# Designing a nanobody against a YCII-related domain

The target is a bacterial YCII-related domain-containing protein, possibly just one domain of it.

Target sequence: MLYVLHAYDFTDEQALDRRLAARPHHFEGARQLKANGHFVMGGALLSPEGTMIGSMMVVDFEHEQALRQWLDAEPYVTGQVWEKIDIKPFRQADI

Starting nanobody, numbered sequentially along the chain: QVQLQESGGGLVQAGGSLRLSCAVSGSLSSFVNVGWYRQAPGKQREFVASITRAGTGIYRDSVKGRFTISRDNAKNTVYLQMNSLKPEDTAVYYCNARRLVFEGTYYLANYWGQGTQVTVSS

Predicted structure:
């Protein structure tokens, strides 16, 4: 099942510093997801001024339990980068 | 229904120590992480520390080496040991707990306590 994730960062003065500190571990996690066939795409959400304000990811998991296990170890969750996360089942258009 | 109850706040002189507790209703292991934020009057709420289900602690830079976060699963409680307190640590300290929930969609829910006052006199 594909899932689309929209996440928005905390807005405190140290939130960007936490994102930058966690980012190498987040990228390593994403590479592991990709190697295991669980990562489709992702990137930073930007303000109109180009400041990172969140993330979008499309991931592929067999069931909800796998999604929960992934989030338990996700550096942007454990590192208090993402304040809010919304996850929906997702169907990619065939074009 | 999730309830978070903070305790352990108070008035202390600079250089002193306090230990905050956050008692969580239900199972502490149901949360991805539990942590502490603080807010001084007229300021934004700021991150202090958090601990993962696996027991890894993460700290804001200004409290590293002075504050230690820990968890006790049997008591469903998270602790913040605050040593070498400074006047700038004066704030209301809020417990925050987070878990994945389903309510029409999957989302990461944030739960907050009512806060406990910490006042550090110079």
């Amino acid at each position: 099942m594909l899932y689309v994730l929209h996440a928005y960062d905390f807005t405190d003065e140290q939130a960007l510093d936490r994102r930058l500190a966690a980012r190498p571990h987040h990228f390593e996690g994403a590479r592991q997801l990709k190697a295991n066939g669980h990562f489709v795409m992702g990137g930073a959400l930007l303000s109109p001024e180009g400041t990172m304000i969140g993330s979008m990811m499309v991931v592929d998991f067999e069931h909800e339990q796998a999604l929960r296990q992934w989030l338990d170890a996700e550096p942007y969750v454990t590192g208090q980068v993402w304040e809010k996360i919304d996850i929906k089942p997702f169907r990619q258009a065939d074009i | 229904q999730v309830q978070l109850q903070e305790s352990g706040g108070g008035l202390v002189q600079a250089g002193g120590s306090l230990r905050l507790s956050c008692a969580v209703s239900g199972s502490l292991s149901s949360f991805v992480n539990v942590g502490w934020y603080r807010q001084a009057p007229g300021k934004q709420r700021e991150f202090v520390a958090s601990i993962t289900r696996a027991g890894t602690g993460i700290y804001r830079d200004s409290v590293k080496g002075r504050f230690t976060i820990s968890r006790d699963n049997a008591k469903n409680t998270v602790y913040l040991q605050m040593n070498s307190l400074k006047p700038e640590d004066t704030a209301v300290y809020y417990c925050n707990a987070r878990r994945l929930v389903f309510e029409g969609t999957y989302y990461l829910a944030n739960y907050w306590g009512q806060g406990t006052q910490v006042t550090v006199s110079s």

Every structure and effect on binding here is a computed estimate, not a measurement.

## CDR3 and its neighbors at the interface

Problem 1. Binder L108, in CDR3, rests against target strand residue I85 and forms a backbone hydrogen bond with it. Is predicted binding impaired by L108F?

Solution. Not at all; it is enhanced, and this becomes the best design so far. The backbone bond disappears, but the phenylalanine spreads across target V77, W82, E83, K84 and I85. That broader nonpolar coverage probably outweighs the loss.

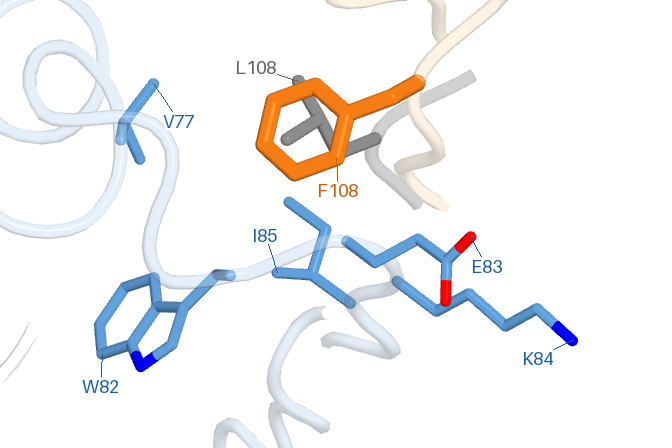
L108F beside target V77, W82 and I85, with the old side chain gray, the new one orange and target residues blue. The close-ups each come from a single predicted structure, whose polar contacts are dashed; the discussion ignores those that don't recur across predictions.

Problem 2. Binder I58, in CDR2, lies against target G79. Statement: I58Q would impair predicted recognition of the target. True?

Solution. True, so I58 stays. Glutamine still touches target G79 but gains no hydrogen bond, so its amide may be partly buried without compensation.

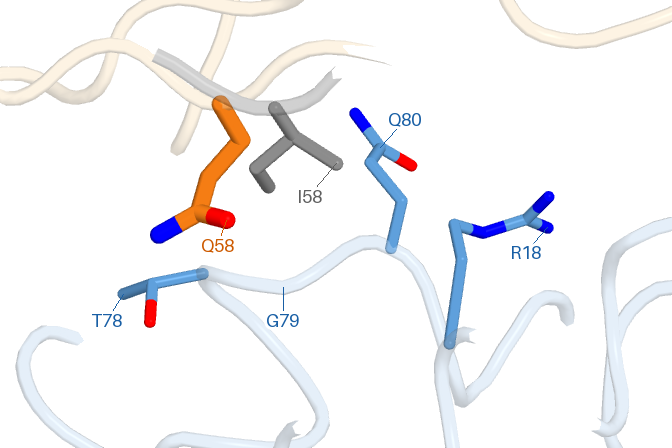
I58Q with target T78, G79 and Q80.

Problem 3. Binder Y106, in CDR3, hydrogen-bonds to target E64 and contacts L67, R68 and I87. Give a verdict on Y106R: tighter, looser or the same predicted binding?

Solution. Much looser, and Y106 stays. Arginine forms a salt bridge with target E64 and a backbone bond with I87, but leaves L67 and R68. The charge pair apparently cannot replace a large ring in this partly hydrophobic site.

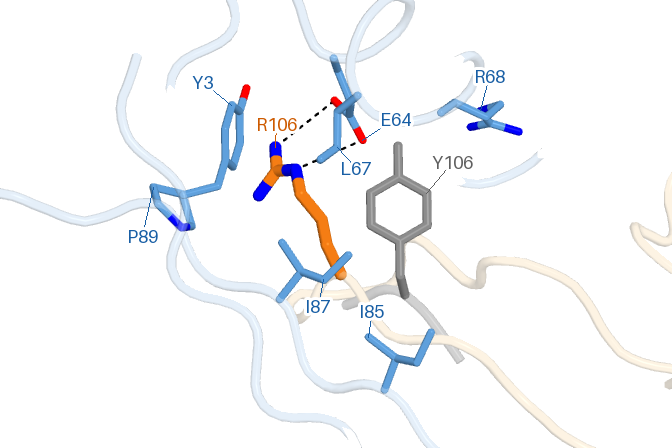
Y106R with target E64, L67, R68 and I87.

Problem 4. Binder F102, in CDR3, only grazes target R68. If the binder carried F102V, would its predicted binding get stronger?

Solution. No, it would weaken, so F102 stays. Valine just brushes target E64 and R68, and such faint contacts do not explain the result.

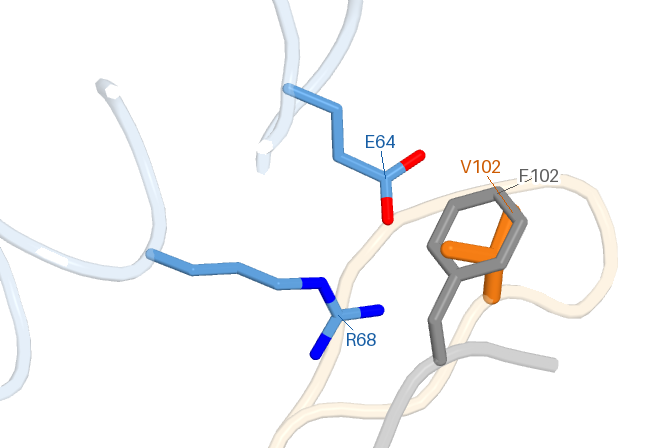
F102V with target E64 and R68.

Problem 5. Binder F108 covers target V77 and the stretch from W82 to I85. Is predicted binding impaired by F108Y?

Solution. Yes, severely, and F108 stays. Tyrosine hydrogen-bonds to target D72, touches L71 and restores the backbone bond with I85, but abandons W82, E83 and K84. The hydroxyl seems to draw the ring out of a more favorable position.

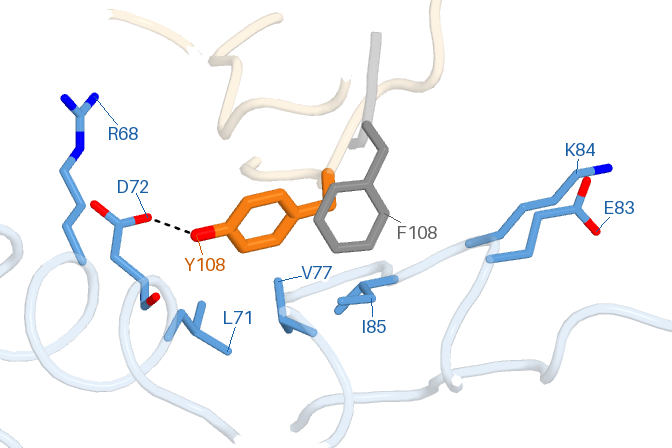
F108Y with target L71, D72, V77 and I85.

## CDR2 and the target's helical surface

Problem 6. Binder A54, in CDR2, has no lasting contact with the target. Statement: A54V would impair predicted recognition. True?

Solution. Not true; recognition is predicted to improve, and V54 joins F108 in the best design so far. Valine makes no lasting contact either. Elsewhere, binder L100 reaches target I85 and several hydrogen bonds change partners, so the effect may be indirect, perhaps through loop shape.

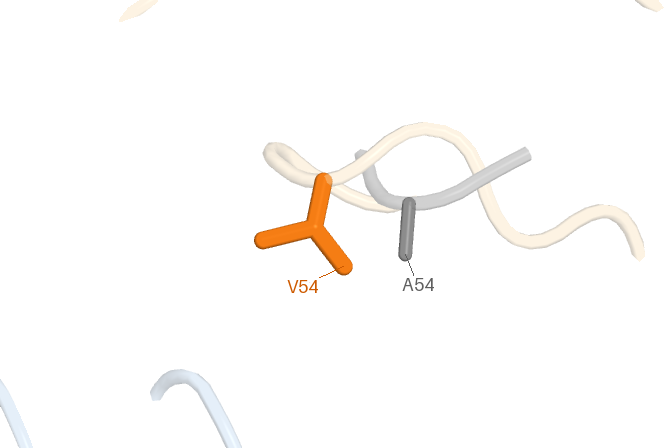
A54V, with no target residue close enough to be drawn.

Problem 7. In CDR2, binder R53 forms a salt bridge with target D72, while binder I58 touches target G79 and Q80. What is the predicted verdict on R53Y with I58N: tighter, looser or the same?

Solution. Far looser, and neither edit is kept. Tyrosine touches target D72 without pairing its charge, while asparagine shifts to target T78 and bonds to its backbone. Losing the salt bridge and replacing a hydrophobic side chain could both hurt; this round cannot separate them.

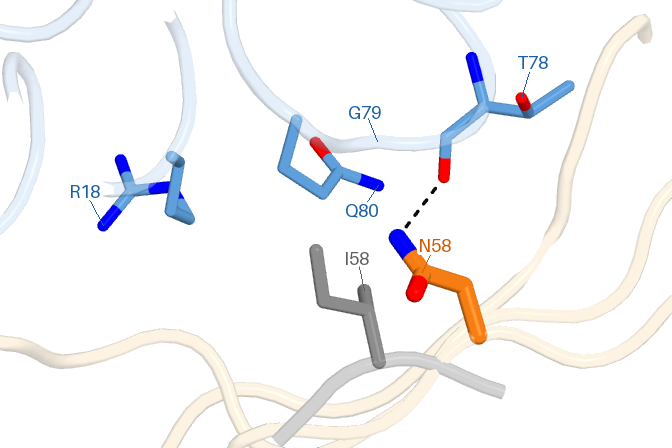
I58N with target T78, G79 and Q80.

Problem 8. Binder T52, in CDR2, sits against target T78. With T52Q, would predicted binding get stronger?

Solution. No, it would weaken, and the edit is dropped. Glutamine keeps the contact and adds a hydrogen bond to the backbone of target T78, so the contacts do not explain the decline. A long, flexible side chain may be costly to hold in place here.

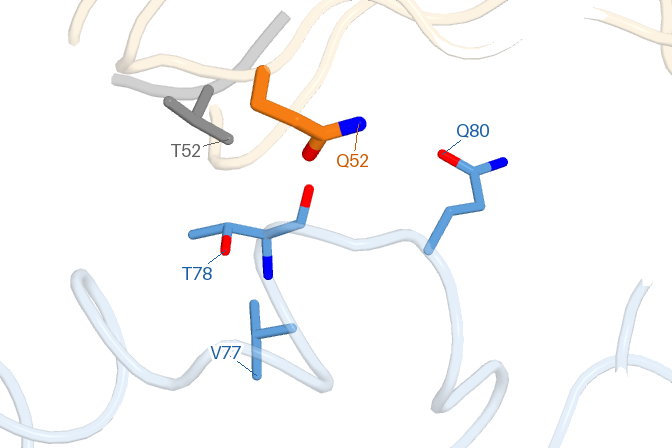
T52Q with target V77, T78 and Q80.

## The three loops across the helices and strand

Problem 9. Binder V54 has no lasting target contact, and binder F108 now touches target V77 and I85. Is predicted binding impaired by V54D together with F108L?

Solution. Yes, greatly, and both edits are discarded. Aspartate finds no partner, while leucine regains the backbone bond with target I85 but loses V77. Removing the ring is a likely cause, though this round does not isolate it.

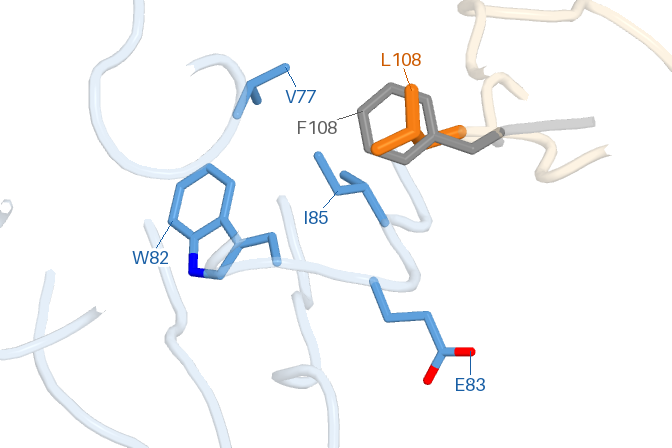
F108L with target V77, W82, E83 and I85.

Problem 10. Binder Y106 hydrogen-bonds to target E64, touches L67 and I87, and pairs with the I87 backbone. Statement: Y106F would impair predicted recognition. True?

Solution. Not true; predicted recognition stays about steady, and the best design so far retains Y106. Phenylalanine gives up the hydrogen bonds but lies against target E64, L67, R68, L71 and I87. Wider packing seems to compensate, suggesting that the ring matters more than the hydroxyl.

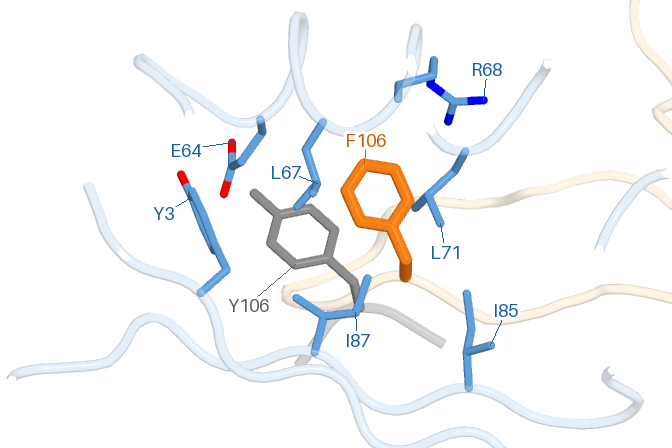
Y106F with target E64, L67, R68, L71 and I87.

Problem 11. Binder V32, in CDR1, only skims target D72 and V77, while binder T52 rests on target T78. Give a verdict on V32L with T52P: tighter, looser or the same predicted binding?

Solution. Tighter, and both edits enter the best design so far. Leucine settles against target D72 and V77, and proline keeps the T78 contact. The longer side chain may fill a gap and proline may stiffen CDR2, but their contributions cannot be separated.

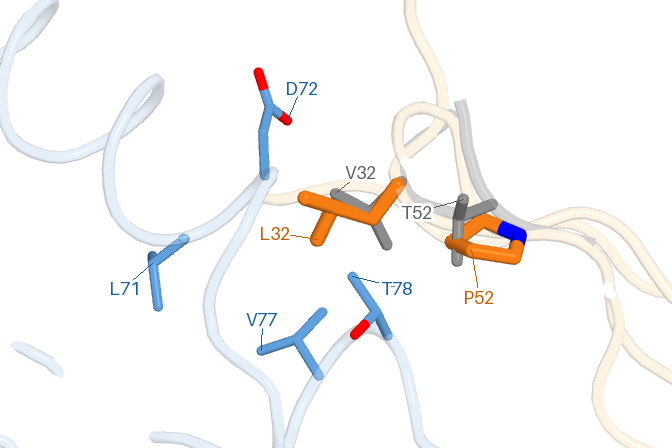
V32L and T52P with target D72, V77 and T78.

Problem 12. Binder V54 now touches target D72, and binder F108 covers target W82 through I85. If the binder carried V54T and F108L, would predicted binding get stronger?

Solution. No, it would weaken sharply, so neither is kept. Threonine loses target D72, and leucine holds only I85, backbone bond included. This decline shares F108L with round 9, which casts suspicion on that edit without clearing V54T.

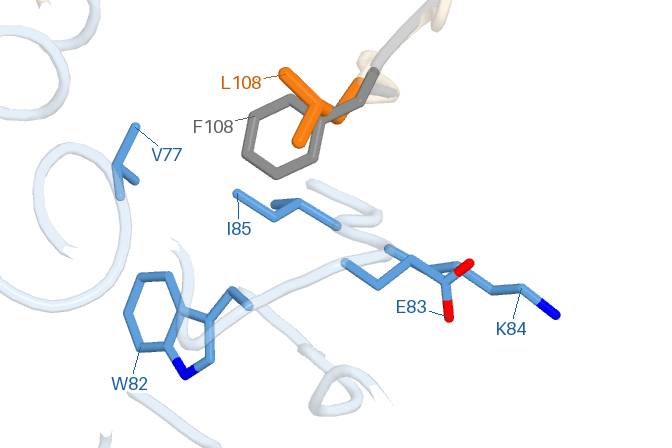
F108L with target W82, E83, K84 and I85.

Problem 13. In CDR3, binder V101 grazes target R68, while binder Y106 touches and hydrogen-bonds to target E64 and I87. Is predicted binding impaired by V101P with Y106W?

Solution. Yes, heavily, and both are dropped. Proline's backbone bonds to target R68. Tryptophan reaches the same target residues as phenylalanine in round 10 and likewise loses tyrosine's hydrogen bonds, while binder E103 comes near the like-charged target E64. Extra bulk, a distorted loop or that repulsion could be responsible.

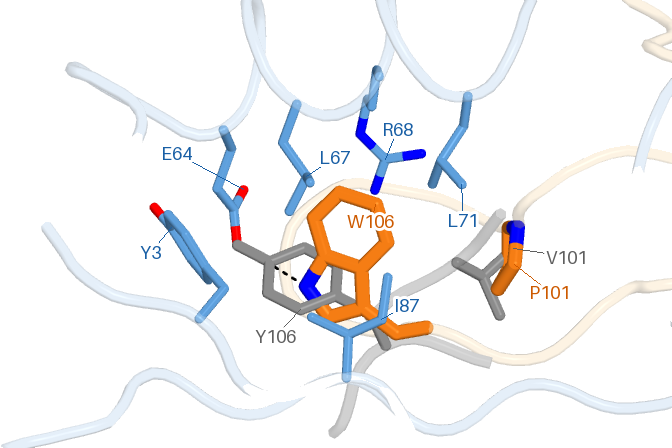
V101P and Y106W with target E64, L67, R68, L71 and I87.

Problem 14. Binder L32 lies against target D72 and V77, and binder R53 pairs its charge with target D72. Statement: L32A with R53K would impair predicted recognition. True?

Solution. True, and by a wide margin, so L32 and R53 stay. Lysine preserves the salt bridge, whereas alanine hardly reaches target D72 or V77. The lost packing is the more visible explanation, although lysine may contribute.

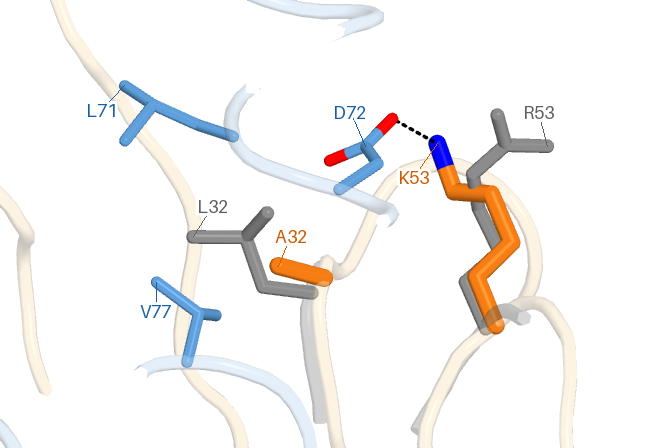
L32A and R53K with target L71, D72 and V77.

Problem 15. Binder F108 lies across target W82, E83, K84 and I85. What is the predicted verdict on F108L alone: tighter, looser or the same?

Solution. Much looser, and F108 stays. Leucine again holds only target I85, and the recovered backbone bond apparently cannot repay the lost coverage. This edit alone could account for rounds 9 and 12, so they say little about aspartate or threonine at binder position 54.

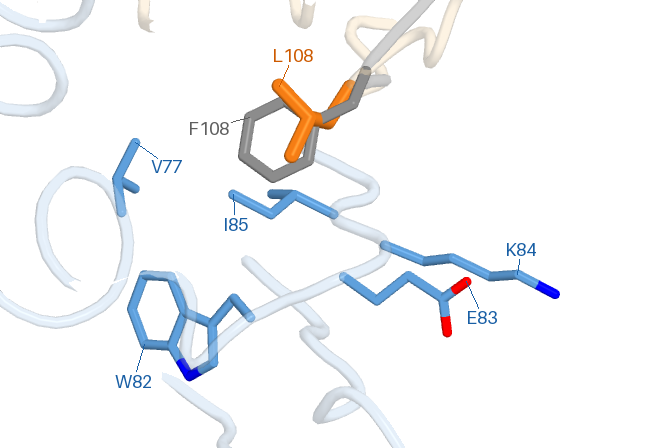
F108L with target W82, E83, K84 and I85.

Problem 16. Binder L32 fits against target D72 and V77. With L32G, would predicted binding get stronger?

Solution. No, it would weaken greatly, and L32 stays. Glycine loses target V77 and scarcely meets D72. This single edit supports the value of a substantial side chain here, though glycine may also make CDR1 too flexible.

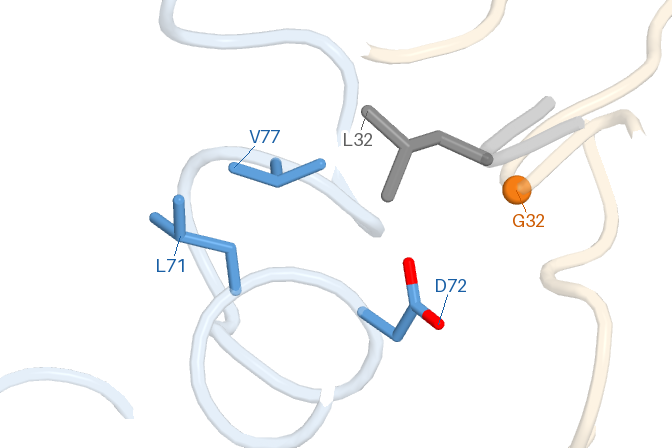
L32G with target L71, D72 and V77.

Problem 17. Binder Y106 spans target E64 and I87, bonding to the former's side chain and the latter's backbone. Is predicted binding impaired by Y106H?

Solution. Yes, severely, and Y106 stays. Histidine still touches both target residues and keeps the backbone bond, but loses the bond to E64. Phenylalanine loses that too without a predicted penalty, so histidine's smaller, more polar ring probably fails to supply the compensating packing.

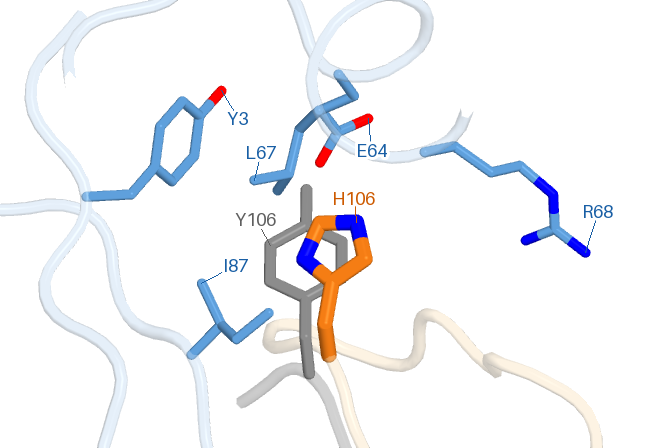
Y106H with target E64, L67, R68 and I87.

Problem 18. Binder F108 rests along target W82 through I85. Statement: F108W would impair predicted recognition. True?

Solution. True, drastically so, and F108 stays. The model cannot place this binder reliably on the target, so there are no contacts to interpret. The double ring may simply be too large.

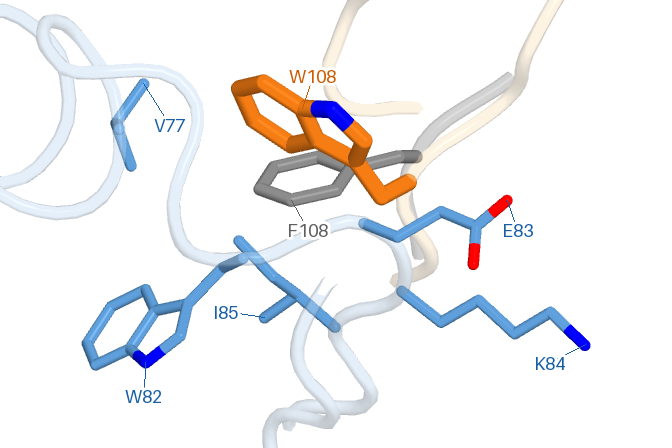
F108W with target V77, W82, E83, K84 and I85.

Problem 19. Binder P52 sits on target T78, and binder F108 covers target W82 through I85. Give a verdict on P52N with F108L: tighter, looser or the same predicted binding?

Solution. Far looser, and neither edit is kept. Asparagine all but loses target T78, and leucine retreats to I85. Since F108L is enough to cause a large predicted loss, the effect of P52N remains uncertain.

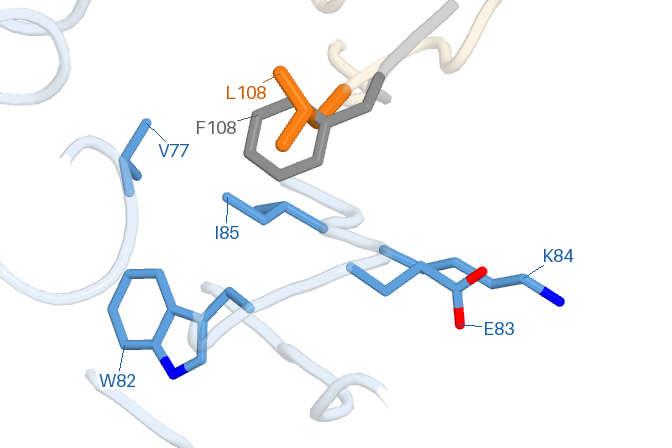
F108L with target V77, W82, E83, K84 and I85.

## What this target wants from a binder

The best design overall comes from round 11 and carries V32L, T52P, A54V and L108F. It is predicted to bind far better than the starting nanobody, with a confidently modelled interface.

Its sequence: QVQLQESGGGLVQAGGSLRLSCAVSGSLSSFLNVGWYRQAPGKQREFVASIPRVGTGIYRDSVKGRFTISRDNAKNTVYLQMNSLKPEDTAVYYCNARRLVFEGTYYFANYWGQGTQVTVSS

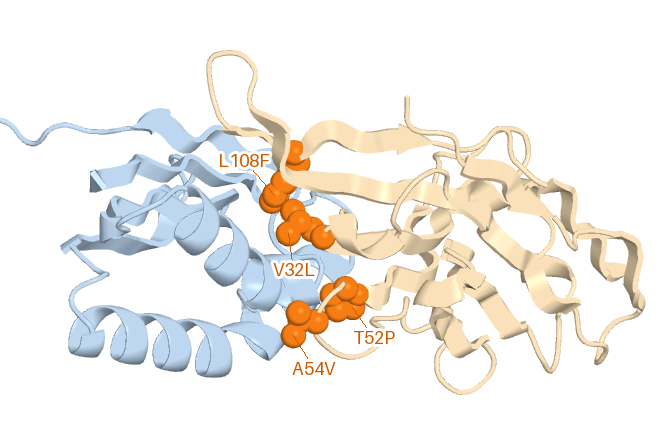
The whole final complex, with the target pale blue, the binder pale orange and side chains that differ from the start as orange spheres.

In CDR3, the predictions favor aromatic rings of a particular size. Binder position 108 prefers phenylalanine over target W82 through I85; leucine, tyrosine and tryptophan all fare much worse. Binder position 106 accepts tyrosine or phenylalanine between target E64 and I87, but not arginine or histidine. Phenylalanine also beats valine at binder position 102, for unclear reasons.

In CDR1 and CDR2, they favor nonpolar side chains: leucine at 32 against target D72 and V77, valine at 54, and isoleucine at 58 against target G79. Proline at 52, against target T78, is supported only in combination with L32. Binder R53 pairs with target D72, though its necessity is never tested alone.

Other modelled contacts go untested by any edit. Binder N33 and R98 bond to the target backbone, Y37 and S50 bond to target Q80, and R60 pairs with target E13. Binder L100 meets target R68 and L71, and T105 meets target D86 through K88.

The predictions argue against shrinking binder position 32 to glycine, placing glutamine at 52 or 58, and trading well-fitted packing for an extra hydrogen bond or salt bridge.